Target, a Sphingobacteriaceae RNA polymerase alpha subunit C-terminal domain-containing protein: MPYAEIILNTPITGLEFSEEFKRKAMQLGFHSLTGLLEHQPSELLKFPGFGYRMLTEYISFMEKEKLGKYIMP

Starting nanobody: QVQLQESGGGLVQPGGSLRLSCAASGSISSSNIMGWYRQAPGKQREPVAISVDEDSTDYAEPVKGRFTISRDNAQNKVYLQMNSLKPEDTAVYYCWLFDYRTGRKSWGQGTQVTVSS

The target site is mostly helical, taking in Pro41, Ser42, Leu45 and the stretch from Tyr52 to Lys69, with Gly51 and Ile71 to Pro73 in loops. All structures and binding outcomes here come from computation, not measurement.

Numbering is sequential along each chain, rather than by an antibody scheme. Replaced residues always belong to the nanobody, and the residues they touch belong to the target. Each mutant is built on, and compared with, the best design so far, called the parent sequence.

Problem: CDR1 Ser31 grazes Pro73, CDR2 Ser56 rests against Ser42, and CDR3 Phe98 lies on Ile59 and Glu63. What happens on changing serine 31, serine 56 and phenylalanine 98 all to aspartate?

Solution: The mutant ranks lower, and cannot be placed reliably on the target. A carboxylate at 98 may be unwelcome beside hydrophobic Ile59 and acidic Glu63, though any of the three could contribute.

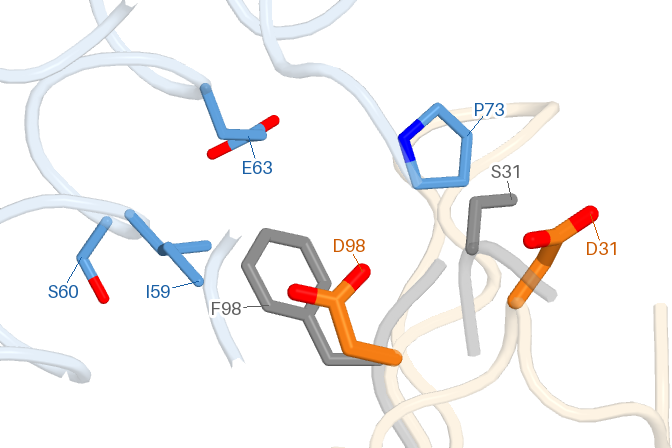
Phenylalanine 98 and serine 31 to aspartate, overlaid on the parent pose near target Ile59, Glu63 and Pro73, with old side chains gray, new ones orange and target residues blue. Each close-up shows one of several predicted models, with close polar atoms joined by dashes; only those that persist from model to model count as bonds in the text.

Problem: CDR2 Ile50 touches Tyr52, and Phe98 touches Ile59 and Glu63. What of isoleucine 50 to leucine with phenylalanine 98 to methionine?

Solution: Predicted affinity is about the same, and the parent sequence stays. Leu50 keeps Tyr52 and Met98 keeps Ile59, although the Glu63 contact goes and nanobody Ala60 leaves target Tyr52. Similar hydrophobic side chains seem to do much the same job.

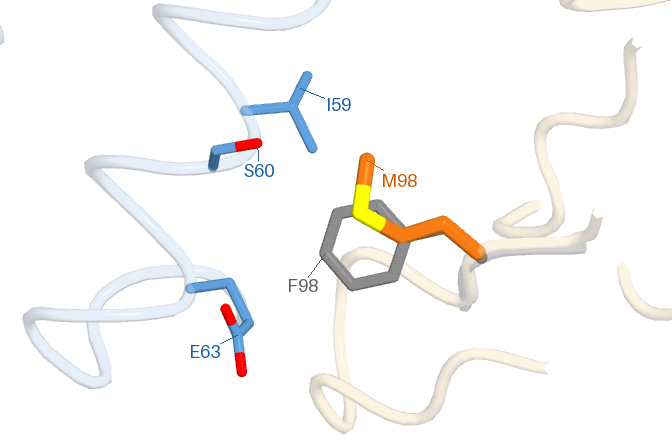
Phenylalanine 98 to methionine, beside target Ile59, Ser60 and Glu63.

Problem: CDR3 Arg101 hydrogen-bonds to the backbone of Lys69 and Ile71. With Ser56 still on Ser42 and Phe98 on Ile59 and Glu63, how do serine 56 to aspartate, phenylalanine 98 to leucine and arginine 101 to glycine fare?

Solution: Together they are expected to hurt. No trustworthy pose emerges, but glycine cannot supply arginine's side-chain hydrogen bonds and may loosen the loop.

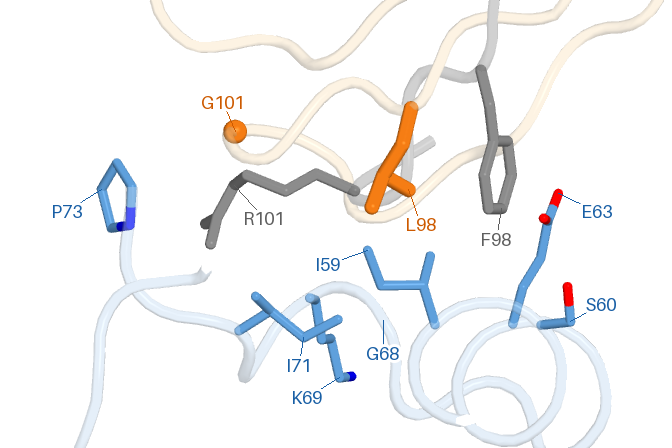
Phenylalanine 98 to leucine and arginine 101 to glycine, near target Ile59, Glu63, Lys69 and Ile71.

Problem: In CDR2, Val52 touches Pro41, Ser42 and Leu45, and Ser56 touches Ser42. Asp58 lies against Tyr52 and hydrogen-bonds to its backbone. What follows from valine 52 to serine, serine 56 to leucine and aspartate 58 to asparagine?

Solution: Predicted affinity falls, and the binding position becomes uncertain. Giving up valine's nonpolar surface is one plausible cause among the three changes.

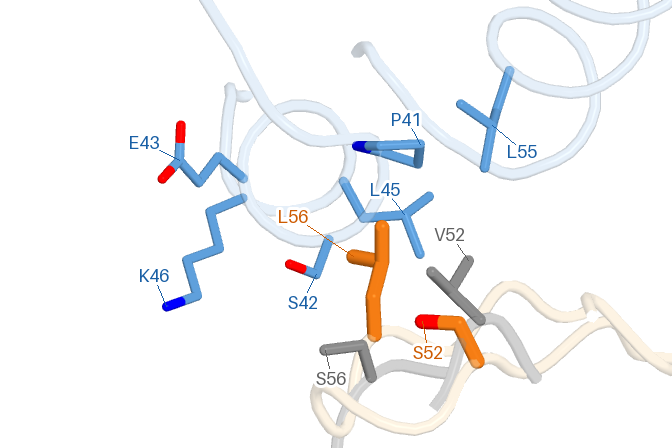
Valine 52 to serine and serine 56 to leucine, overlaid on the parent pose near target Pro41, Ser42 and Leu45.

Problem: Again Ser56 meets Ser42, and Phe98 meets Ile59 and Glu63. What if serine 56 and phenylalanine 98 both go to threonine?

Solution: The modelled interaction gets stronger, and this mutant becomes the parent sequence. Thr56 reaches Leu45 as well as Ser42, perhaps through its extra methyl group, while Thr98 trades nonpolar contact for a hydrogen bond to Glu63. Either could account for the gain.

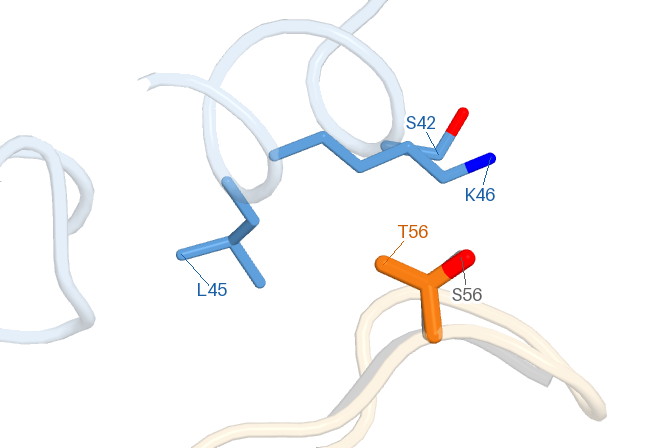
Serine 56 to threonine, beside target Ser42, Leu45 and Lys46.

Problem: CDR2 Asp53 only brushes Ser42, whereas CDR3 Tyr100 lies against Pro41, Ile59 and Ile71. How do aspartate 53 to glutamate and tyrosine 100 to aspartate compare?

Solution: This mutant ranks far lower and has no dependable pose. Putting a small charged group where a ring covered nonpolar residues is the likelier cause.

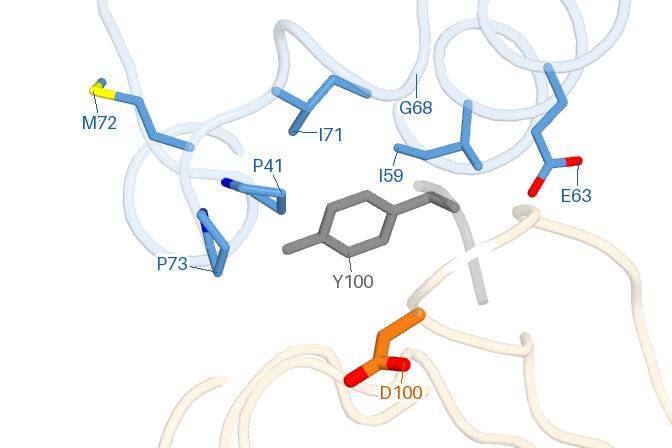
Tyrosine 100 to aspartate, overlaid on the parent pose near target Pro41, Ile59 and Ile71.

Problem: CDR1 Asn32 has no lasting contact, Thr98 hydrogen-bonds to Glu63, and CDR3 Lys105 forms a salt bridge with Glu63. What do asparagine 32 to tyrosine, threonine 98 to phenylalanine and lysine 105 to glutamate do?

Solution: Predicted affinity rises sharply, and all three carry forward in the new parent sequence. The restored Phe98 covers Ile59, Gly68 and Ile71. Glu105 hydrogen-bonds to Ser60, despite lying against the like-charged Glu63, and Tyr32 still makes no steady contact.

Elsewhere, nanobody Ile33 moves from target Ile59 to Pro41, and framework Tyr37 and Pro47 gain target Thr56. Nanobody Tyr100 loses Ile59, and Arg101 loses its hydrogen bond to Lys69. The gain may reflect this broad reseating, and no single replacement can be credited.

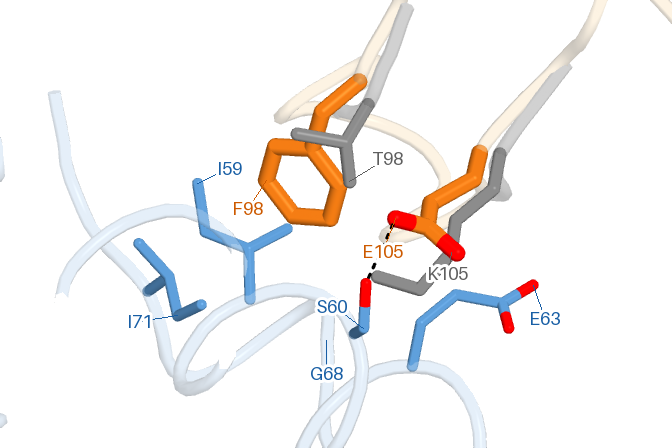
Lysine 105 to glutamate and threonine 98 to phenylalanine, with the old nanobody overlaid on the new pose near target Ile59, Ser60, Glu63 and Ile71.

Problem: Asp58 now touches Leu45 and Tyr52, keeping its hydrogen bond. Tyr100 spans Pro41, Ile71, Met72 and Pro73, and Glu105 meets Ser60 and Glu63. What about aspartate 58 to glutamate, tyrosine 100 to leucine and glutamate 105 to phenylalanine?

Solution: The combination is predicted to weaken binding. Glu58 keeps the hydrogen bond but shifts toward Gly51, and Leu100 holds only Ile71 and Pro73. Phe105 adds Ile59 and a backbone hydrogen bond to Glu63, apparently too little to compensate. Nanobody Tyr37 and Pro47 also leave target Thr56.

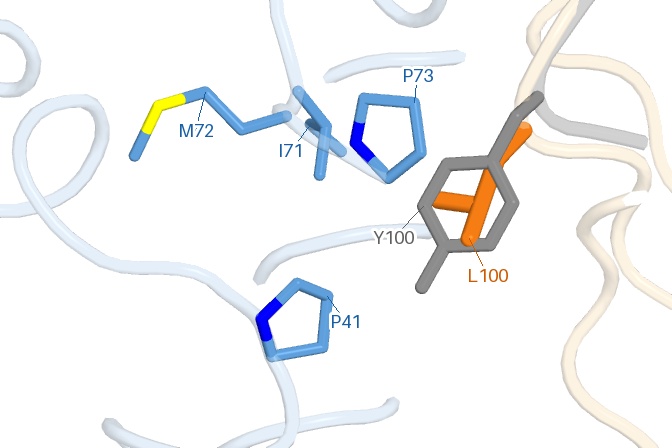
Tyrosine 100 to leucine, beside target Pro41, Ile71, Met72 and Pro73.

Problem: From those same parent contacts, what do aspartate 58 to glutamate and tyrosine 100 to leucine do by themselves?

Solution: The modelled interaction gets much weaker. Glu58 lacks the hydrogen bond to Tyr52, and Leu100 touches only Pro73, both plausible costs. In this background, Phe105 seems to have softened the loss.

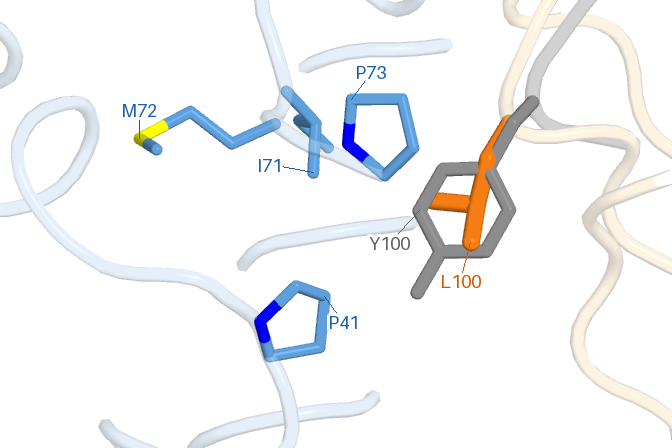
Tyrosine 100 to leucine in this mutant, with target Pro41 and Ile71 to Pro73.

Problem: Ile50 lies on Tyr52 and Leu55, while CDR3 Gly103 skims Glu63, Gly68 and Lys69. How do isoleucine 50 to valine and glycine 103 to glutamine rank?

Solution: They rank far lower. Val50 loses Leu55 while gaining Leu45 and Thr56, Gln103 settles against Gly68 and Lys69, and nanobody Tyr100 loses Met72. The contacts do not clearly explain so large a drop.

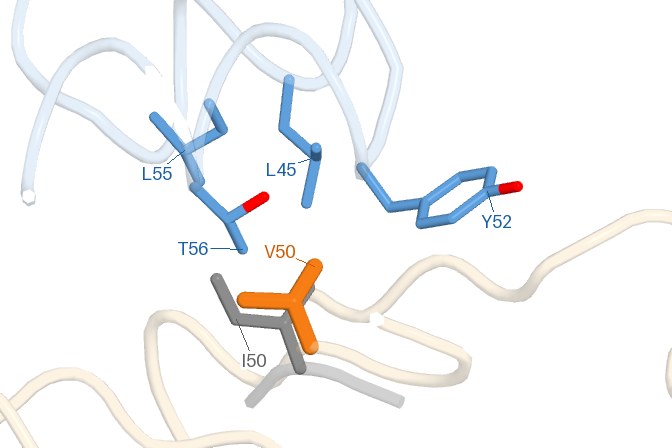
Isoleucine 50 to valine, among target Leu45, Tyr52, Leu55 and Thr56.

Problem: Ser31 grazes Pro73, CDR1 Ile33 touches Pro41, and Val52 touches Pro41 and Ser42. What comes of serine 31 to glycine, isoleucine 33 to tyrosine and valine 52 to isoleucine?

Solution: Predicted affinity falls steeply, with no convincing placement. Two enlarged side chains may crowd target Pro41.

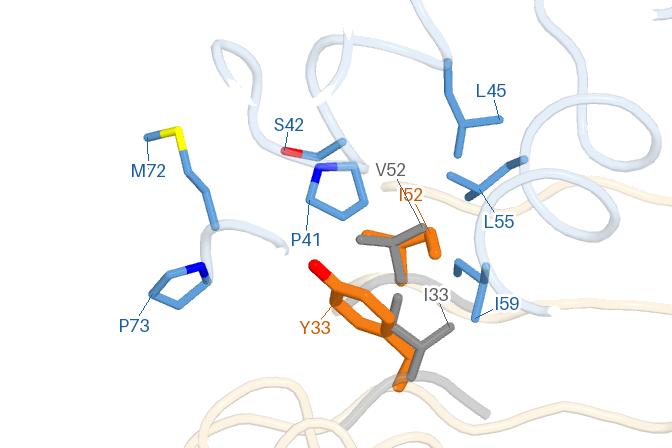
Valine 52 to isoleucine and isoleucine 33 to tyrosine, near target Pro41, Ser42 and Leu45.

Problem: Ile50 contacts Tyr52 and Leu55, while Asp53 and Arg101 only brush Ser42 and Lys69, respectively. What is the effect of isoleucine 50 to proline, aspartate 53 to leucine and arginine 101 to tyrosine?

Solution: The set is expected to hurt badly, and the pose is unresolved. Proline, lacking a backbone NH, could distort the strand leading into CDR2.

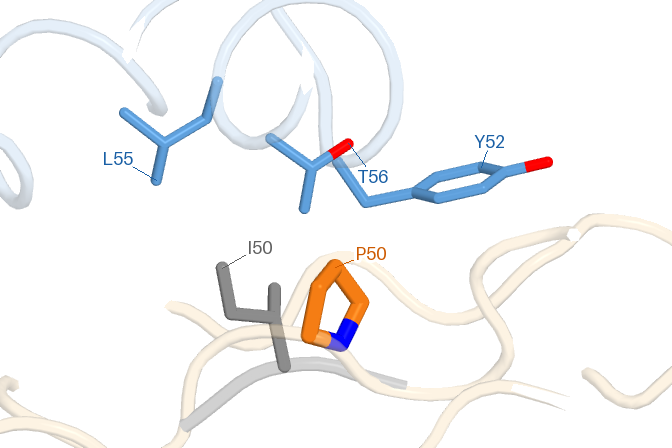
Isoleucine 50 to proline, overlaid on the parent pose near target Tyr52, Leu55 and Thr56.

Problem: Asp58 engages Leu45 and Tyr52, and Phe98 covers Ile59, Gly68 and Ile71. What about aspartate 58 to glutamate with phenylalanine 98 to leucine?

Solution: The mutant ranks much lower and yields no reliable complex. Both replacements keep the general chemistry, so length and shape probably matter at one or both positions.

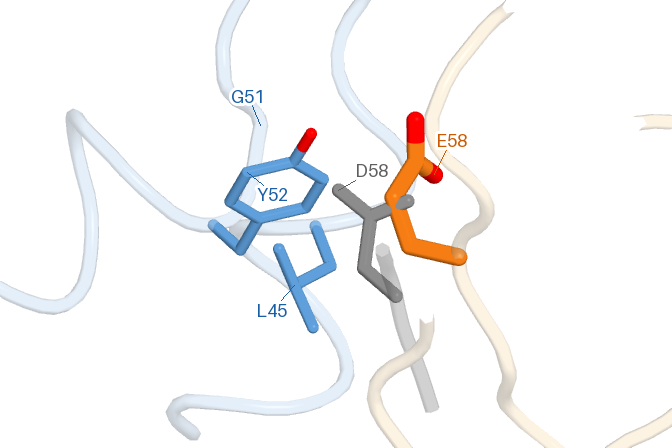
Aspartate 58 to glutamate, beside target Leu45, Gly51 and Tyr52.

Problem: CDR2 Tyr59 lightly touches Tyr52, and CDR3 Arg104 forms a salt bridge with Glu63. What happens with tyrosine 59 to alanine and arginine 104 to serine?

Solution: These are predicted to weaken binding greatly. Ala59 still grazes Tyr52, but Ser104 has no lasting contact. The missing salt bridge is the likely cost, especially with nanobody Glu105 so near target Glu63.

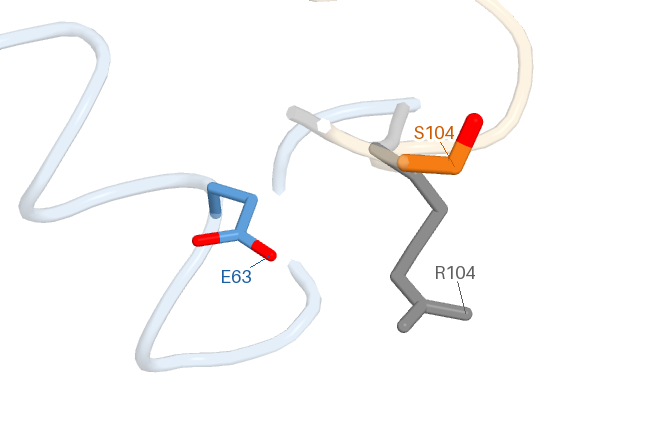
Arginine 104 to serine, near target Glu63.

Problem: Asp58 hydrogen-bonds to the Tyr52 backbone, and Glu105 to Ser60. How does aspartate 58 to glutamate fare with glutamate 105 to phenylalanine?

Solution: Predicted affinity falls a long way. Glu58 touches Gly51 and Tyr52, and Phe105 touches Ile59 and Glu63, but both hydrogen bonds are gone. Glu58 appears in several lower-ranked mutants, suggesting it is too long, though it is never tested alone. The earlier mutant that also had Leu100 loses less, so these effects do not simply add.

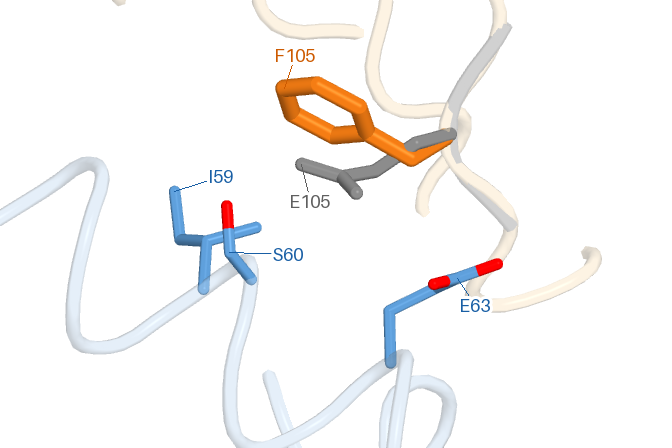
Glutamate 105 to phenylalanine, beside target Ile59, Ser60 and Glu63.

Problem: Tyr100 covers Pro41 and Ile71 to Pro73, and Glu105 sits against Ser60 and Glu63. What of tyrosine 100 to glutamate with glutamate 105 to arginine?

Solution: The modelled interaction gets far weaker. Arg105 keeps a hydrogen bond to Ser60 and forms a salt bridge with Glu63, but Glu100 retains only Pro73. Losing the ring probably outweighs the improved charge pairing.

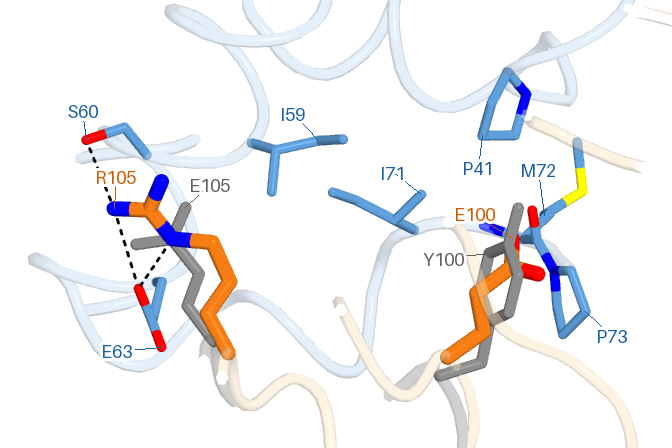
Glutamate 105 to arginine and tyrosine 100 to glutamate, near target Pro41, Ser60, Glu63 and Pro73.

Problem: Thr56 rests on Ser42, and CDR3 Thr102 skims Lys69. What follows from threonine 56 to phenylalanine and threonine 102 to isoleucine?

Solution: The pair ranks far lower. Phe56 leaves Ser42 for Leu45 and Lys46, while Ile102 only grazes Glu63. Nanobody Asp58 loses Leu45, so the ring may be displacing its neighbor.

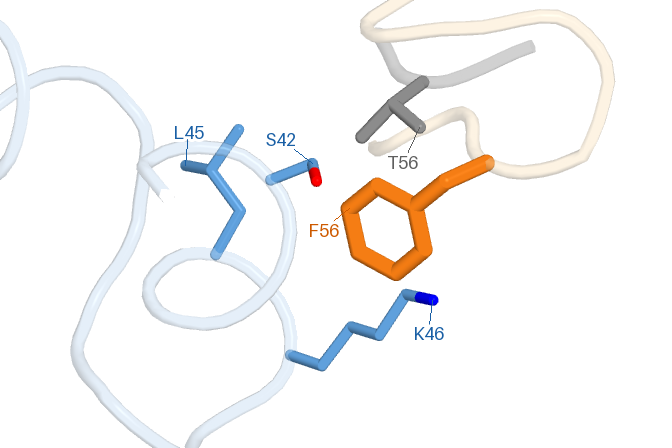
Threonine 56 to phenylalanine, beside target Ser42, Leu45 and Lys46.

The best design overall carries asparagine 32 to tyrosine, serine 56 to threonine and lysine 105 to glutamate. It ranks far higher than the start, and its interface is predicted with confidence.

Final nanobody: QVQLQESGGGLVQPGGSLRLSCAASGSISSSYIMGWYRQAPGKQREPVAISVDEDTTDYAEPVKGRFTISRDNAQNKVYLQMNSLKPEDTAVYYCWLFDYRTGRESWGQGTQVTVSS

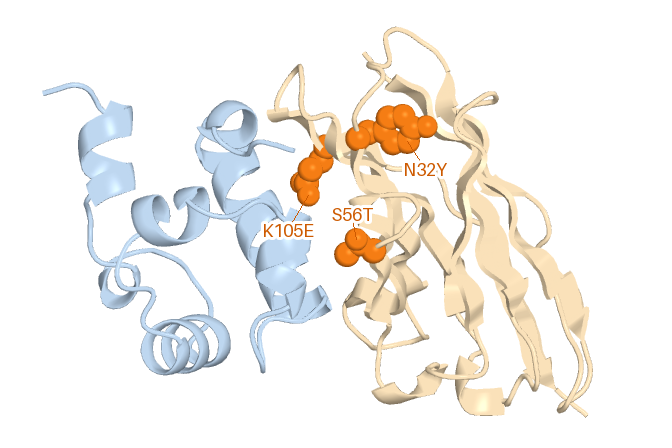
The final complex, with the target pale blue, the nanobody pale orange and side chains that differ from the start as orange spheres.

The predictions favor aromatic cover of the target's nonpolar surface, with nanobody Phe98 on Ile59, Gly68 and Ile71, and Tyr100 on Pro41 and Ile71 to Pro73. Methionine or threonine at 98 works in earlier combinations, but every mutant that replaces Tyr100 ranks lower.

Around target Tyr52 and Leu55, they favor isoleucine, or possibly leucine, at nanobody 50, and a short aspartate at 58 to hydrogen-bond to the Tyr52 backbone. Near target Pro41 and Ser42, modest side chains suit: Ile33, Val52 and Thr56. For polar partners, nanobody Arg104 pairs with target Glu63, Glu105 with Ser60, and framework Glu46 with Arg53.

They disfavor acidic residues at nanobody 98 or 100, added bulk at 33, 52 or 56 beyond the final residues, proline or valine at 50, glutamate at 58, and loss of Arg104. Because every mutant combines replacements, each of these preferences is an inference.